# Designing a minibinder against a DUF7718 protein

A phenylalanine on a strand near the target's C-terminus lies where the binder's first strand and its helix both meet the target. That target is a DUF7718 domain-containing protein from Haloferacales, and the binder is a 70-residue minibinder.

Target sequence: MSAPSLPTGYDVSKHVPAGRRDCLLTVGFDQHQQQIPRFLVQLHYRVAADPIEWTAIARMDHNETSALGHDVYYKGLHVDVARRSQPTVHLQLAHAPLPISRGAVIRGCANYLKREAEYFVDVFEEHRSPGRPPPWSDGGEPTPMFIRSRRVEEKT

Starting binder: GKWLFEVLYMGEIYGALVDITEKDGVKTHRVLAAIDPKGNPYPTNYIFDSNDEEEARELIFDTIWLYVVR

This is the structural model for those sequences.
Amino acid sequence: MSAPSLPTGYDVSKHVPAGRRDCLLTVGFDQHQQQIPRFLVQLHYRVAADPIEWTAIARMDHNETSALGHDVYYKGLHVDVARRSQPTVHLQLAHAPLPISRGAVIRGCANYLKREAEYFVDVFEEHRSPGRPPPWSDGGEPTPMFIRSRRVEEKT
Amino acid sequence: GKWLFEVLYMGEIYGALVDITEKDGVKTHRVLAAIDPKGNPYPTNYIFDSNDEEEARELIFDTIWLYVVR
């Protein structure tokens, strides 16, 4: 079909464009009160066209609800990288200041996977050794501009 | 009180409806809805404390991006 399945078991999930017609991102996250206790960002690659088949080739996740989960604020940021005929490689990205917001981290993960989609496809197809992954950075993201804020009138 | 924020991002204008209350000098923000460029609201229940306006704006935009940015 035209898109990979959304991740299951999350409160919110969505597709995000990956900048290539043969790739798509998925994002899933739980939301509870002030926190996002876990999230998953995946880069999906269309590995077959007839029938259409998608596979996740890069995965970044966060889980603070289990002692065995990967809490990025303690263990740092990593990416799980698939290869067509070899085991998945678990690559630690360099430690960098992480935003305090889980939403900003999710957006950063999505932008990183989108920016580096060609690298991940090349590694999956075994045209490139995983080696050291491209550095994680939050540079080059479009900056939002708050252009207006106004009080919505309520009588007390 | 309730505040409507308008945010320009990637050539589109998004919104957020945020209820801001203060107790003991701490501002609590409850993002009630994120609003897409067509004006459709998407309920959220993202809550955070911050007295730093710049940090609060970042957290509000994170909510917008999560719910309504494609």
């Amino acid at each position: 079909m035209s898109a990979p399945s959304l991740p299951t078991g999350y409160d919110v999930s969505k597709h995000v464009p990956a900048g290539r017609r043969d790739c798509l991102l998925t994002v899933g996250f739980d939301q509870h009160q002030q926190q996002i206790p876990r999230f998953l960002v995946q880069l999906h690659y269309r590995v077959a066209a007839d029938p259409i088949e998608w596979t996740a080739i890069a995965r970044m996740d966060h889980n603070e609800t289990s002692a065995l989960g990967h809490d990025v604020y303690y263990k740092g940021l990593h990416v799980d990288v698939a290869r067509r005929s070899q085991p998945t490689v678990h690559l630690q990205l360099a430690h960098a200041p992480l935003p305090i917001s889980r939403g900003a981290v999710i957006r950063g993960c999505a932008n990183y996977l989108k920016r580096e989609a060609e690298y991940f496809v090349d590694v999956f197809e075994e045209h490139r050794s995983p080696g050291r992954p491209p550095p994680w950075s939050d540079g080059g993201e479009p900056t939002p501009m708050f252009i207006r804020s106004r009080r919505v009138e309520e009588k007390t | 009180g309730k505040w409507l924020f308008e945010v320009l991002y990637m050539g589109e204008i998004y919104g957020a409806l945020v209820d801001i209350t203060e107790k003991d000098g701490v501002k609590t923000h409850r993002v009630l809805a994120a609003i897409d460029p067509k004006g459709n609201p998407y309920p959220t229940n993202y809550i955070f404390d911050s007295n730093d306006e710049e940090e609060a704006r970042e957290l509000i935009f994170d909510t917008i991006w999560l719910y309504v940015v494609r």

The binder's first strand pairs with target residues Met145 to Val152, which include that phenylalanine, Phe146. Its helix lies against target Gly103 to Ala110, and its fifth strand reaches target Gln31 and Gln34. All structures and binding effects here are computed, not measured. Each mutant is made from the best design so far, and mutated residues are always the binder's.

## 1. R57D/F61Y/W65E

In the binder's helix, Arg57 and Phe61 touch target Phe146, while Trp65 rests against target Ile106, Arg107 and Ala110. What is the effect of R57D/F61Y/W65E on affinity?

Predicted affinity decreases sharply, and no reliable complex emerges. Replacing a large aromatic ring with a carboxylate probably costs helix packing, though any of the mutations may contribute.

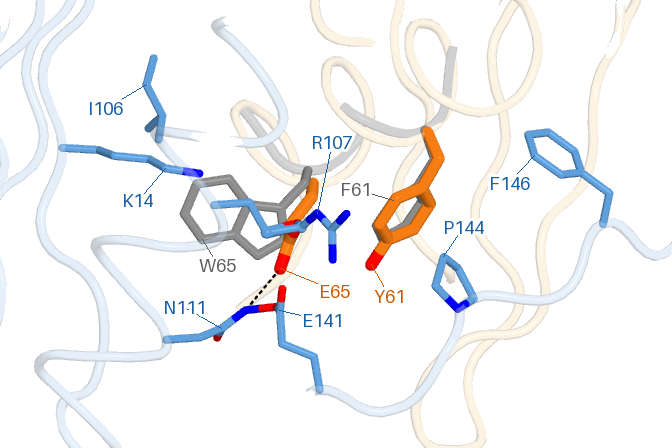
W65E and F61Y, with old side chains gray and new ones orange, near target Lys14, Ile106, Arg107 and Phe146 in blue. These views use one predicted model apiece and draw its polar contacts as dashes; a bond that most other predictions lack is treated as absent in the text.

## 2. E6W/L8Y/W65Q

Glu6 pairs its backbone with target Ile147 and Arg148, Leu8 pairs with target Met145, and Trp65 covers the target helix. Would swapping in E6W/L8Y/W65Q be an upgrade?

No, it is a large predicted downgrade. The binder's placement becomes uncertain, perhaps because the strand and helix are disturbed together.

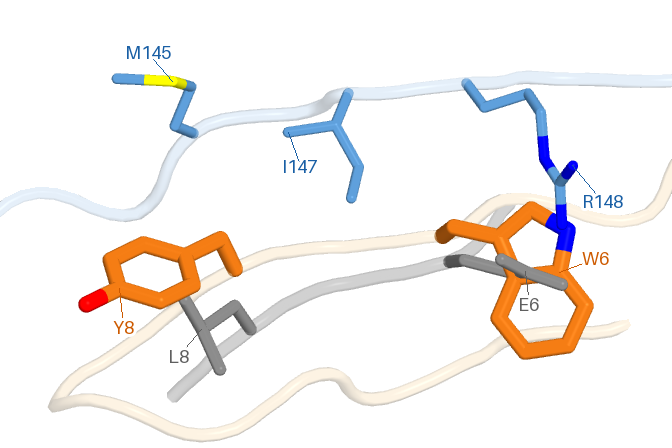
E6W and L8Y beside target Met145, Ile147 and Arg148.

## 3. Y9K/D49N

Tyr9, on the first strand, lies against target Pro142 and Pro144, and Asp49, on the fifth, grazes target Gln34. How does Y9K/D49N affect recognition of the target?

Recognition is predicted to suffer, leaving no dependable contacts to inspect. Aromatic rings stack well on prolines, and lysine may be a poor substitute.

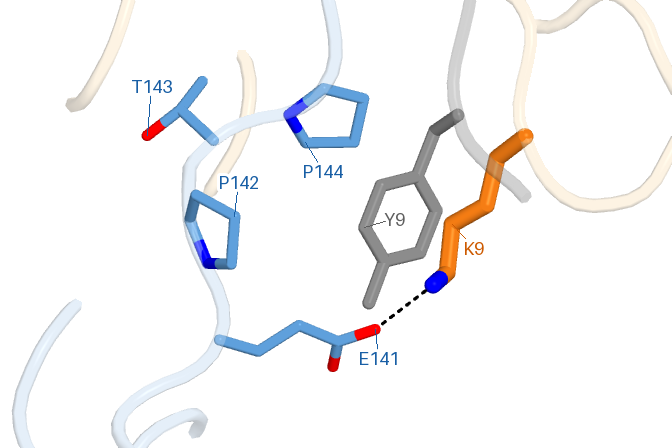
Y9K beside target Glu141, Pro142, Thr143 and Pro144.

## 4. L4F/F61L

Leu4 pairs with and leans on target Arg150, while Phe61 sits among target Arg107, Pro144 and Phe146. Is L4F/F61L a help, a hindrance or neither?

A hindrance, by prediction, with no trustworthy pose. Leucine may fill the space around position 61 less well, although its effect is not isolated.

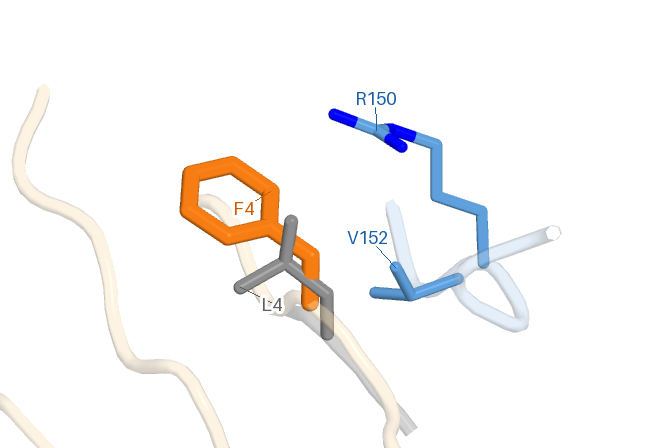
L4F near target Arg150 and Val152.

## 5. Y9F/R57Y/E58K/L59I

Tyr9 contacts target Pro142 and Pro144. In the helix, Arg57 meets target Phe146, Glu58 has no lasting contact, and Leu59 brushes target Ser101. Is the binder worse after Y9F/R57Y/E58K/L59I?

Yes, it is expected to bind much worse. Without a settled complex, the contacts cannot explain why.

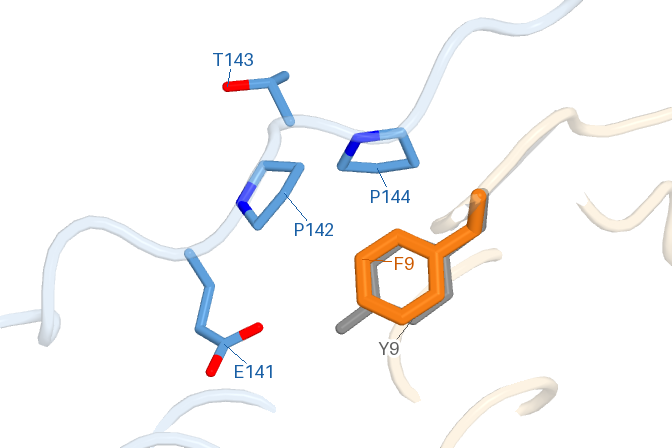
Y9F beside target Glu141, Pro142 and Pro144.

## 6. K2W/N45H/D62E/L66V

Lys2 pairs with target Val152, and loop residue Asn45 grazes target Gln31. In the helix, Asp62 hydrogen-bonds to target Ser101 and Ala104, and Leu66 touches target Phe29 and Ile106. Does K2W/N45H/D62E/L66V confer improved recognition?

No, modelled recognition worsens, and the binding geometry is unclear. Valine's low helix preference and glutamate's extra length are possible causes.

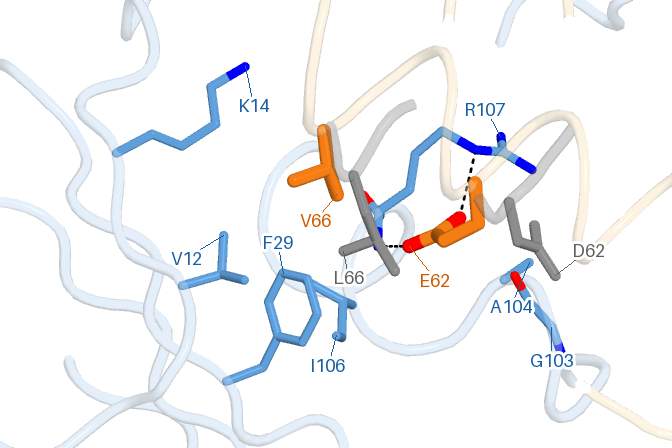
D62E and L66V near target Phe29, Gly103, Ala104 and Ile106.

## 7. R57H/L66N

Arg57 rests on target Phe146. Leu66 contacts target Phe29 and Ile106, and its backbone bonds to target Lys14. What does R57H/L66N do to affinity?

Predicted affinity increases, making this the best design so far. His57 still touches target Phe146. Asn66 keeps target Lys14 and Phe29 but trades Ile106 for a hydrogen bond to the target's Gly103 backbone, while binder Asp62 loses its bond to target Ser101. A small amide may suit this partly polar spot, though neither mutation is tested alone.

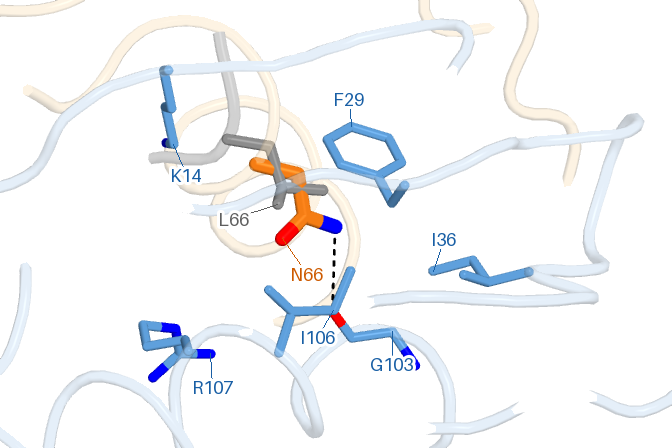
L66N among target Lys14, Phe29, Gly103 and Ile106.

## 8. L4F/I47Y/L59K/R70Q

Leu4 lies on target Arg150, and the Ile47 backbone bonds to target Gln34. Leu59 has no stable contact, and terminal Arg70 skims target Lys14 to Pro17. Would L4F/I47Y/L59K/R70Q be an upgrade?

Yes, a predicted upgrade, and all these mutations carry forward. Tyr47 hydrogen-bonds to target Gln33 and lies against it and Gln34. Phe4 keeps leucine's contacts, while Lys59 and Gln70 make little or no contact. The tyrosine is a plausible but unproven source of the gain.

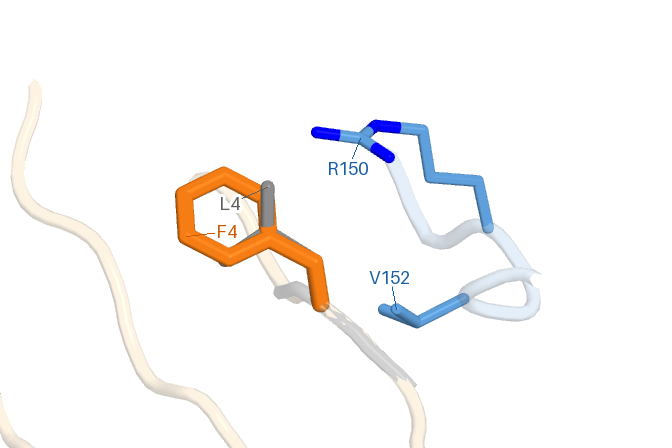
L4F beside target Arg150 and Val152.

## 9. L8M/W65Q

Leu8 pairs with target Met145, and Trp65 spans target Ile106, Arg107 and Ala110. How well does the binder recognise the target after L8M/W65Q?

Computed recognition suffers badly, and the binder finds no convincing position. Since methionine resembles leucine, the missing tryptophan ring is the likelier cause.

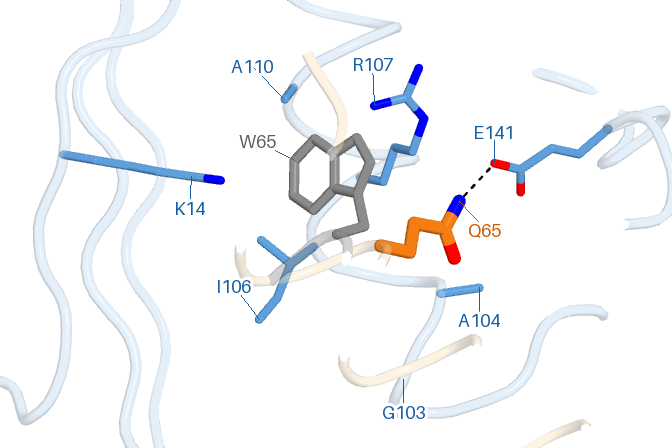
W65Q near target Lys14, Ile106, Arg107 and Ala110.

## 10. F4Y/V7E/Y47E

Phe4 touches target Arg150, Val7 sits against target Pro144 and Phe146, and Tyr47 engages target Gln33 and Gln34. What is the verdict on F4Y/V7E/Y47E: help, hindrance or neither?

A major hindrance in the prediction. Tyr4 keeps the old contacts, but Glu47 only grazes target Gln34. Glu7 leaves target Pro144 and bonds to the backbone of target Phe146, a residue that binder Ile60 and Phe61 no longer touch. A charge probably disrupts this hydrophobic cluster.

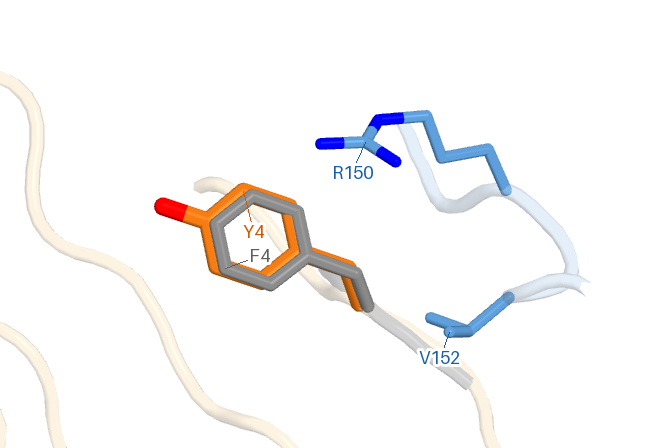
F4Y beside target Arg150 and Val152.

## 11. F5Q/E6F/Y46T

Phe5 contacts target Phe146 and Ser149, Glu6 forms a salt bridge with target Arg148, and Tyr46 lies on target Gln31 and Gln34. Does F5Q/E6F/Y46T bind worse than the best design so far?

Yes, far worse, as modelled. Gln5 retains only target Phe146, Phe6 keeps the strand pairing without the salt bridge, and Thr46 hardly reaches the target. Binder Tyr67 also loses its bond to target Gln31. Reduced packing and lost charge pairing may both matter.

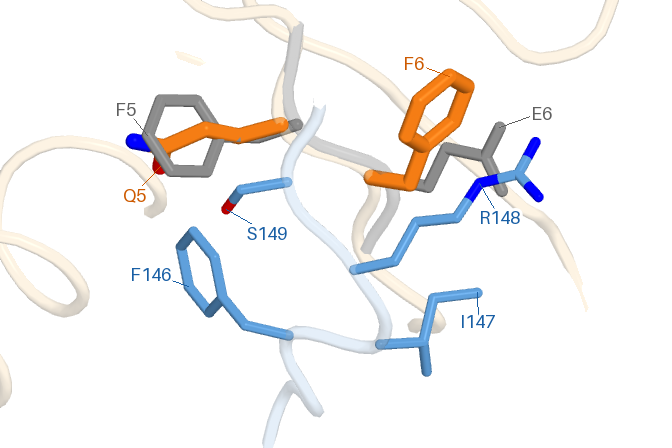
E6F and F5Q along target Phe146, Ile147, Arg148 and Ser149.

## 12. W3E/F4L/N66L/V69I

Trp3 covers target Ser149 to Arg151, Phe4 meets target Arg150, and Asn66 touches target Phe29. The Asn66 and Val69 backbones bond to target Lys14. Does W3E/F4L/N66L/V69I improve recognition?

No, predicted recognition worsens greatly. Glu3 hydrogen-bonds to target Ser149 but loses target Arg150, Leu66 regains target Ile106, and Leu4 and Ile69 preserve their predecessors' contacts. Losing the tryptophan's broad surface, the amide at 66, or both could be responsible.

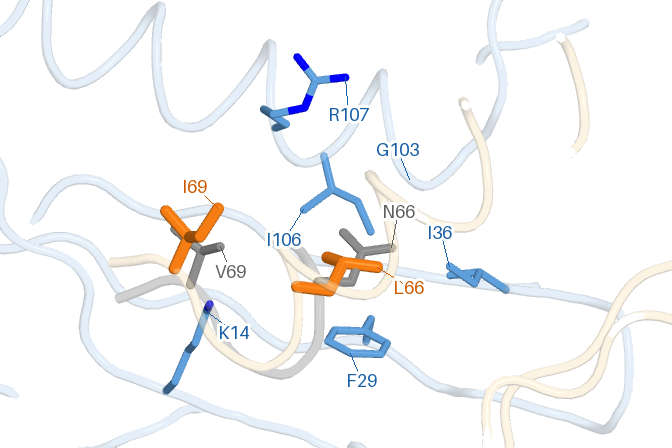
N66L and V69I near target Lys14, Phe29, Gly103 and Ile106.

## 13. H57R/Y67M

His57 touches target Phe146. At the helix's far end, Tyr67 lies against target Val12 and Phe29 and hydrogen-bonds to target Gln31. How does H57R/Y67M affect affinity?

There is no discernible effect on predicted affinity, and the mutant is not kept. Arg57 and Met67 preserve the packing, binder Thr44 now bonds to target Gln31, and binder Asn66 recovers a lapsed bond to target Gly103. These bonds may offset the missing hydroxyl.

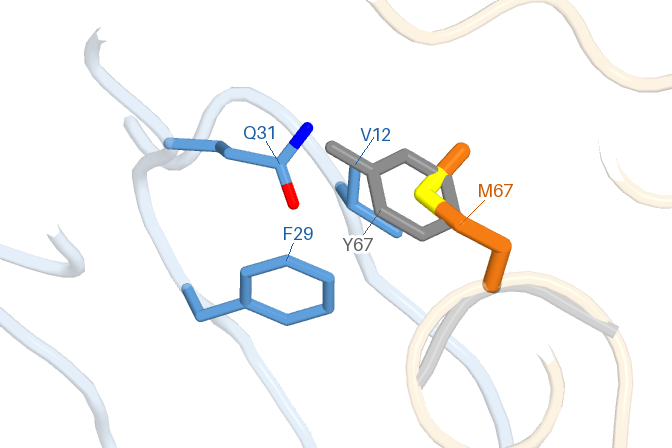
Y67M beside target Val12, Phe29 and Gln31.

## 14. E6D/L8E/F48H

Glu6 contacts target Ile147 and Arg148, Leu8 pairs with target Met145, and Phe48 brushes target Gln34. Would introducing E6D/L8E/F48H upgrade binding?

No, a steep downgrade is predicted, with no credible docked arrangement. Aspartate is a poor strand former and glutamate puts charge beside nonpolar target residues, so the strand pairing may weaken.

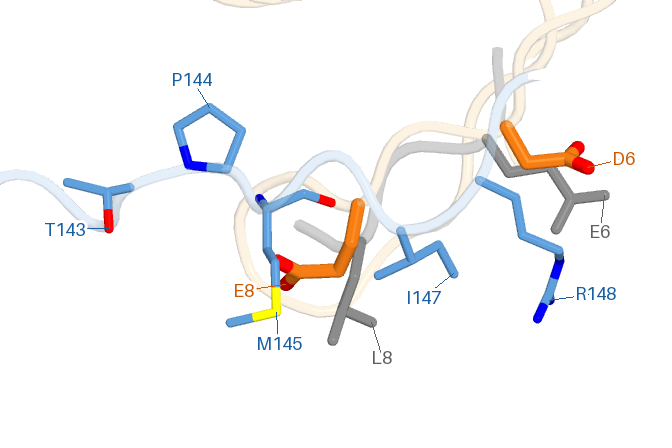
E6D and L8E, laid onto the earlier design's pose, near target Met145, Ile147 and Arg148.

## 15. E6Q/L17F/D62E/W65H

Glu6 and Asp62 form salt bridges with target Arg148 and Arg107, respectively. Leu17, on the second strand, grazes target Val152, and Trp65 covers the target helix. What happens to recognition with E6Q/L17F/D62E/W65H?

It is expected to suffer severely, and the new contacts are uncertain. A smaller ring at 65 and a lost charge at 6 are reasonable suspects.

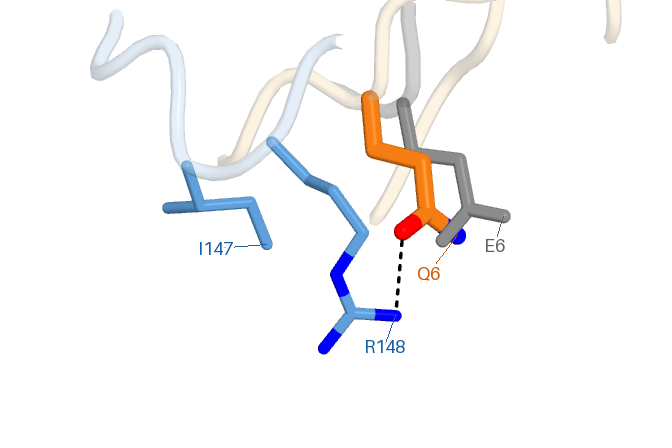
E6Q beside target Ile147 and Arg148.

## 16. F4L/Y46I/T63V

Phe4 leans on target Arg150, Tyr46 touches target Gln31 and Gln34, and helix residue Thr63 makes no consistent contact. Does F4L/Y46I/T63V help, hinder or do neither?

It helps predicted binding and becomes the best design so far. Leu4 keeps target Arg150, Ile46 keeps target Gln31, and Val63 stays off the interface. The backbone of binder Tyr47 gains a bond to target Gln34. Isoleucine's preference for strands may steady this region, though the credit cannot be divided.

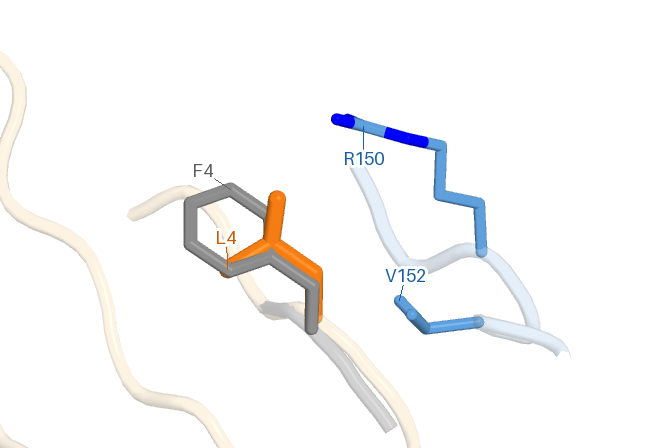
F4L beside target Arg150 and Val152.

## 17. G1A/F61Y/D62K

Gly1 skims target Arg151, Phe61 nestles among target Arg107, Pro144 and Phe146, and Asp62 pairs its charge with target Arg107. Does G1A/F61Y/D62K make a worse binder?

Yes, computed binding is far worse, with no well-defined complex. Lys62 probably repels target Arg107, and the added hydroxyl at 61 may fit poorly.

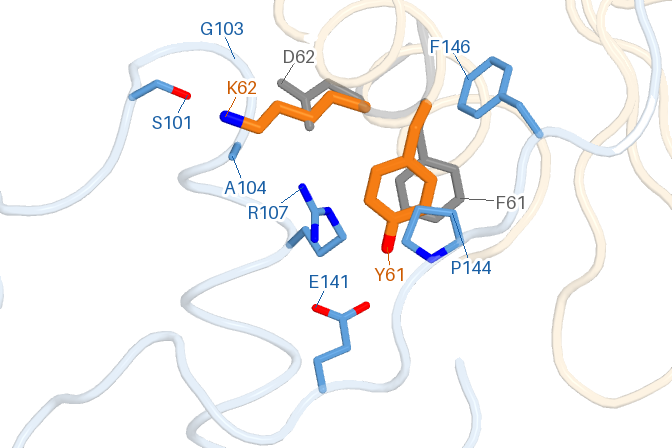
F61Y and D62K, laid onto the earlier design's pose, near target Ala104, Arg107, Pro144 and Phe146.

## 18. V7I/I13G/I46S/D62E

Val7 touches target Pro144 and Phe146, second-strand Ile13 meets target Ile147, Ile46 rests on target Gln31, and Asp62 bridges to target Arg107. Does V7I/I13G/I46S/D62E confer better recognition?

No, predicted recognition worsens. Ile7 loses target Pro144, Gly13 and Ser46 give up their packing, and Glu62 exchanges the salt bridge for a bond to target Ser101. Binder Tyr47 loses its backbone bond to target Gln34. These losses probably add up.

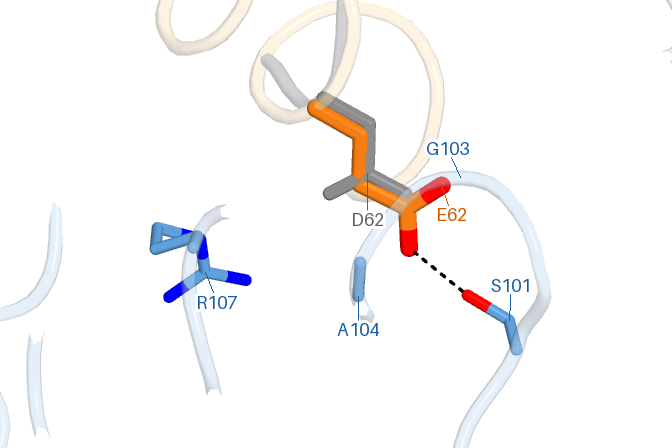
D62E near target Ser101, Gly103, Ala104 and Arg107.

## What this target wants from a binder

Mutant 16 is the best design overall. It carries Y46I/I47Y/R57H/L59K/T63V/L66N/R70Q, has a confidently modelled interface, and is predicted to bind far better than the start.

Final binder: GKWLFEVLYMGEIYGALVDITEKDGVKTHRVLAAIDPKGNPYPTNIYFDSNDEEEAHEKIFDVIWNYVVQ

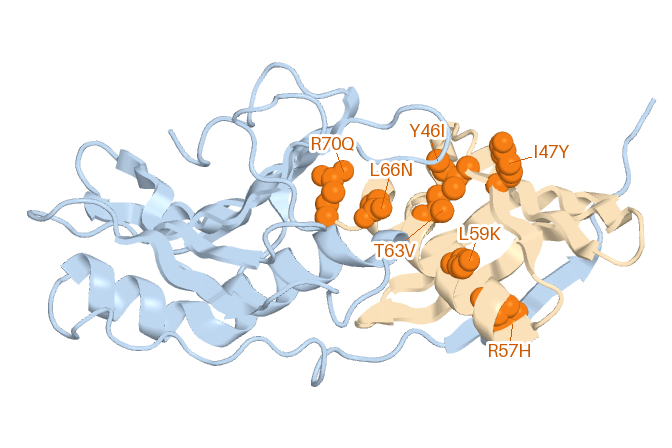
The final complex, with the target pale blue, the binder pale orange and side chains that differ from the start as orange spheres.

Because every mutant combines mutations, preferences at single positions are inferences.

The predictions favor a first strand paired with target Met145 to Val152. It carries aromatic side chains at 3, 5 and 9, nonpolar Val7 and Leu8, and Glu6 within reach of target Arg148 or Arg150. Binder Phe5, Val7, Ile60 and Phe61 form a hydrophobic cluster around target Phe146. Leucine and phenylalanine each appear at position 4 in an improved design.

In the helix, they favor Trp65 against the target helix, the short acid Asp62 beside target Arg107, and the small amide Asn66. Positions 57 and 67 look more tolerant when packing is preserved. On the fifth strand, they favor Ile46 and Tyr47 beside the target's glutamines.

The changes to avoid, by these predictions, are replacing Trp65 or Phe61, altering the acids at 6 and 62, and putting charge at binder positions 3, 7, 8 or 9.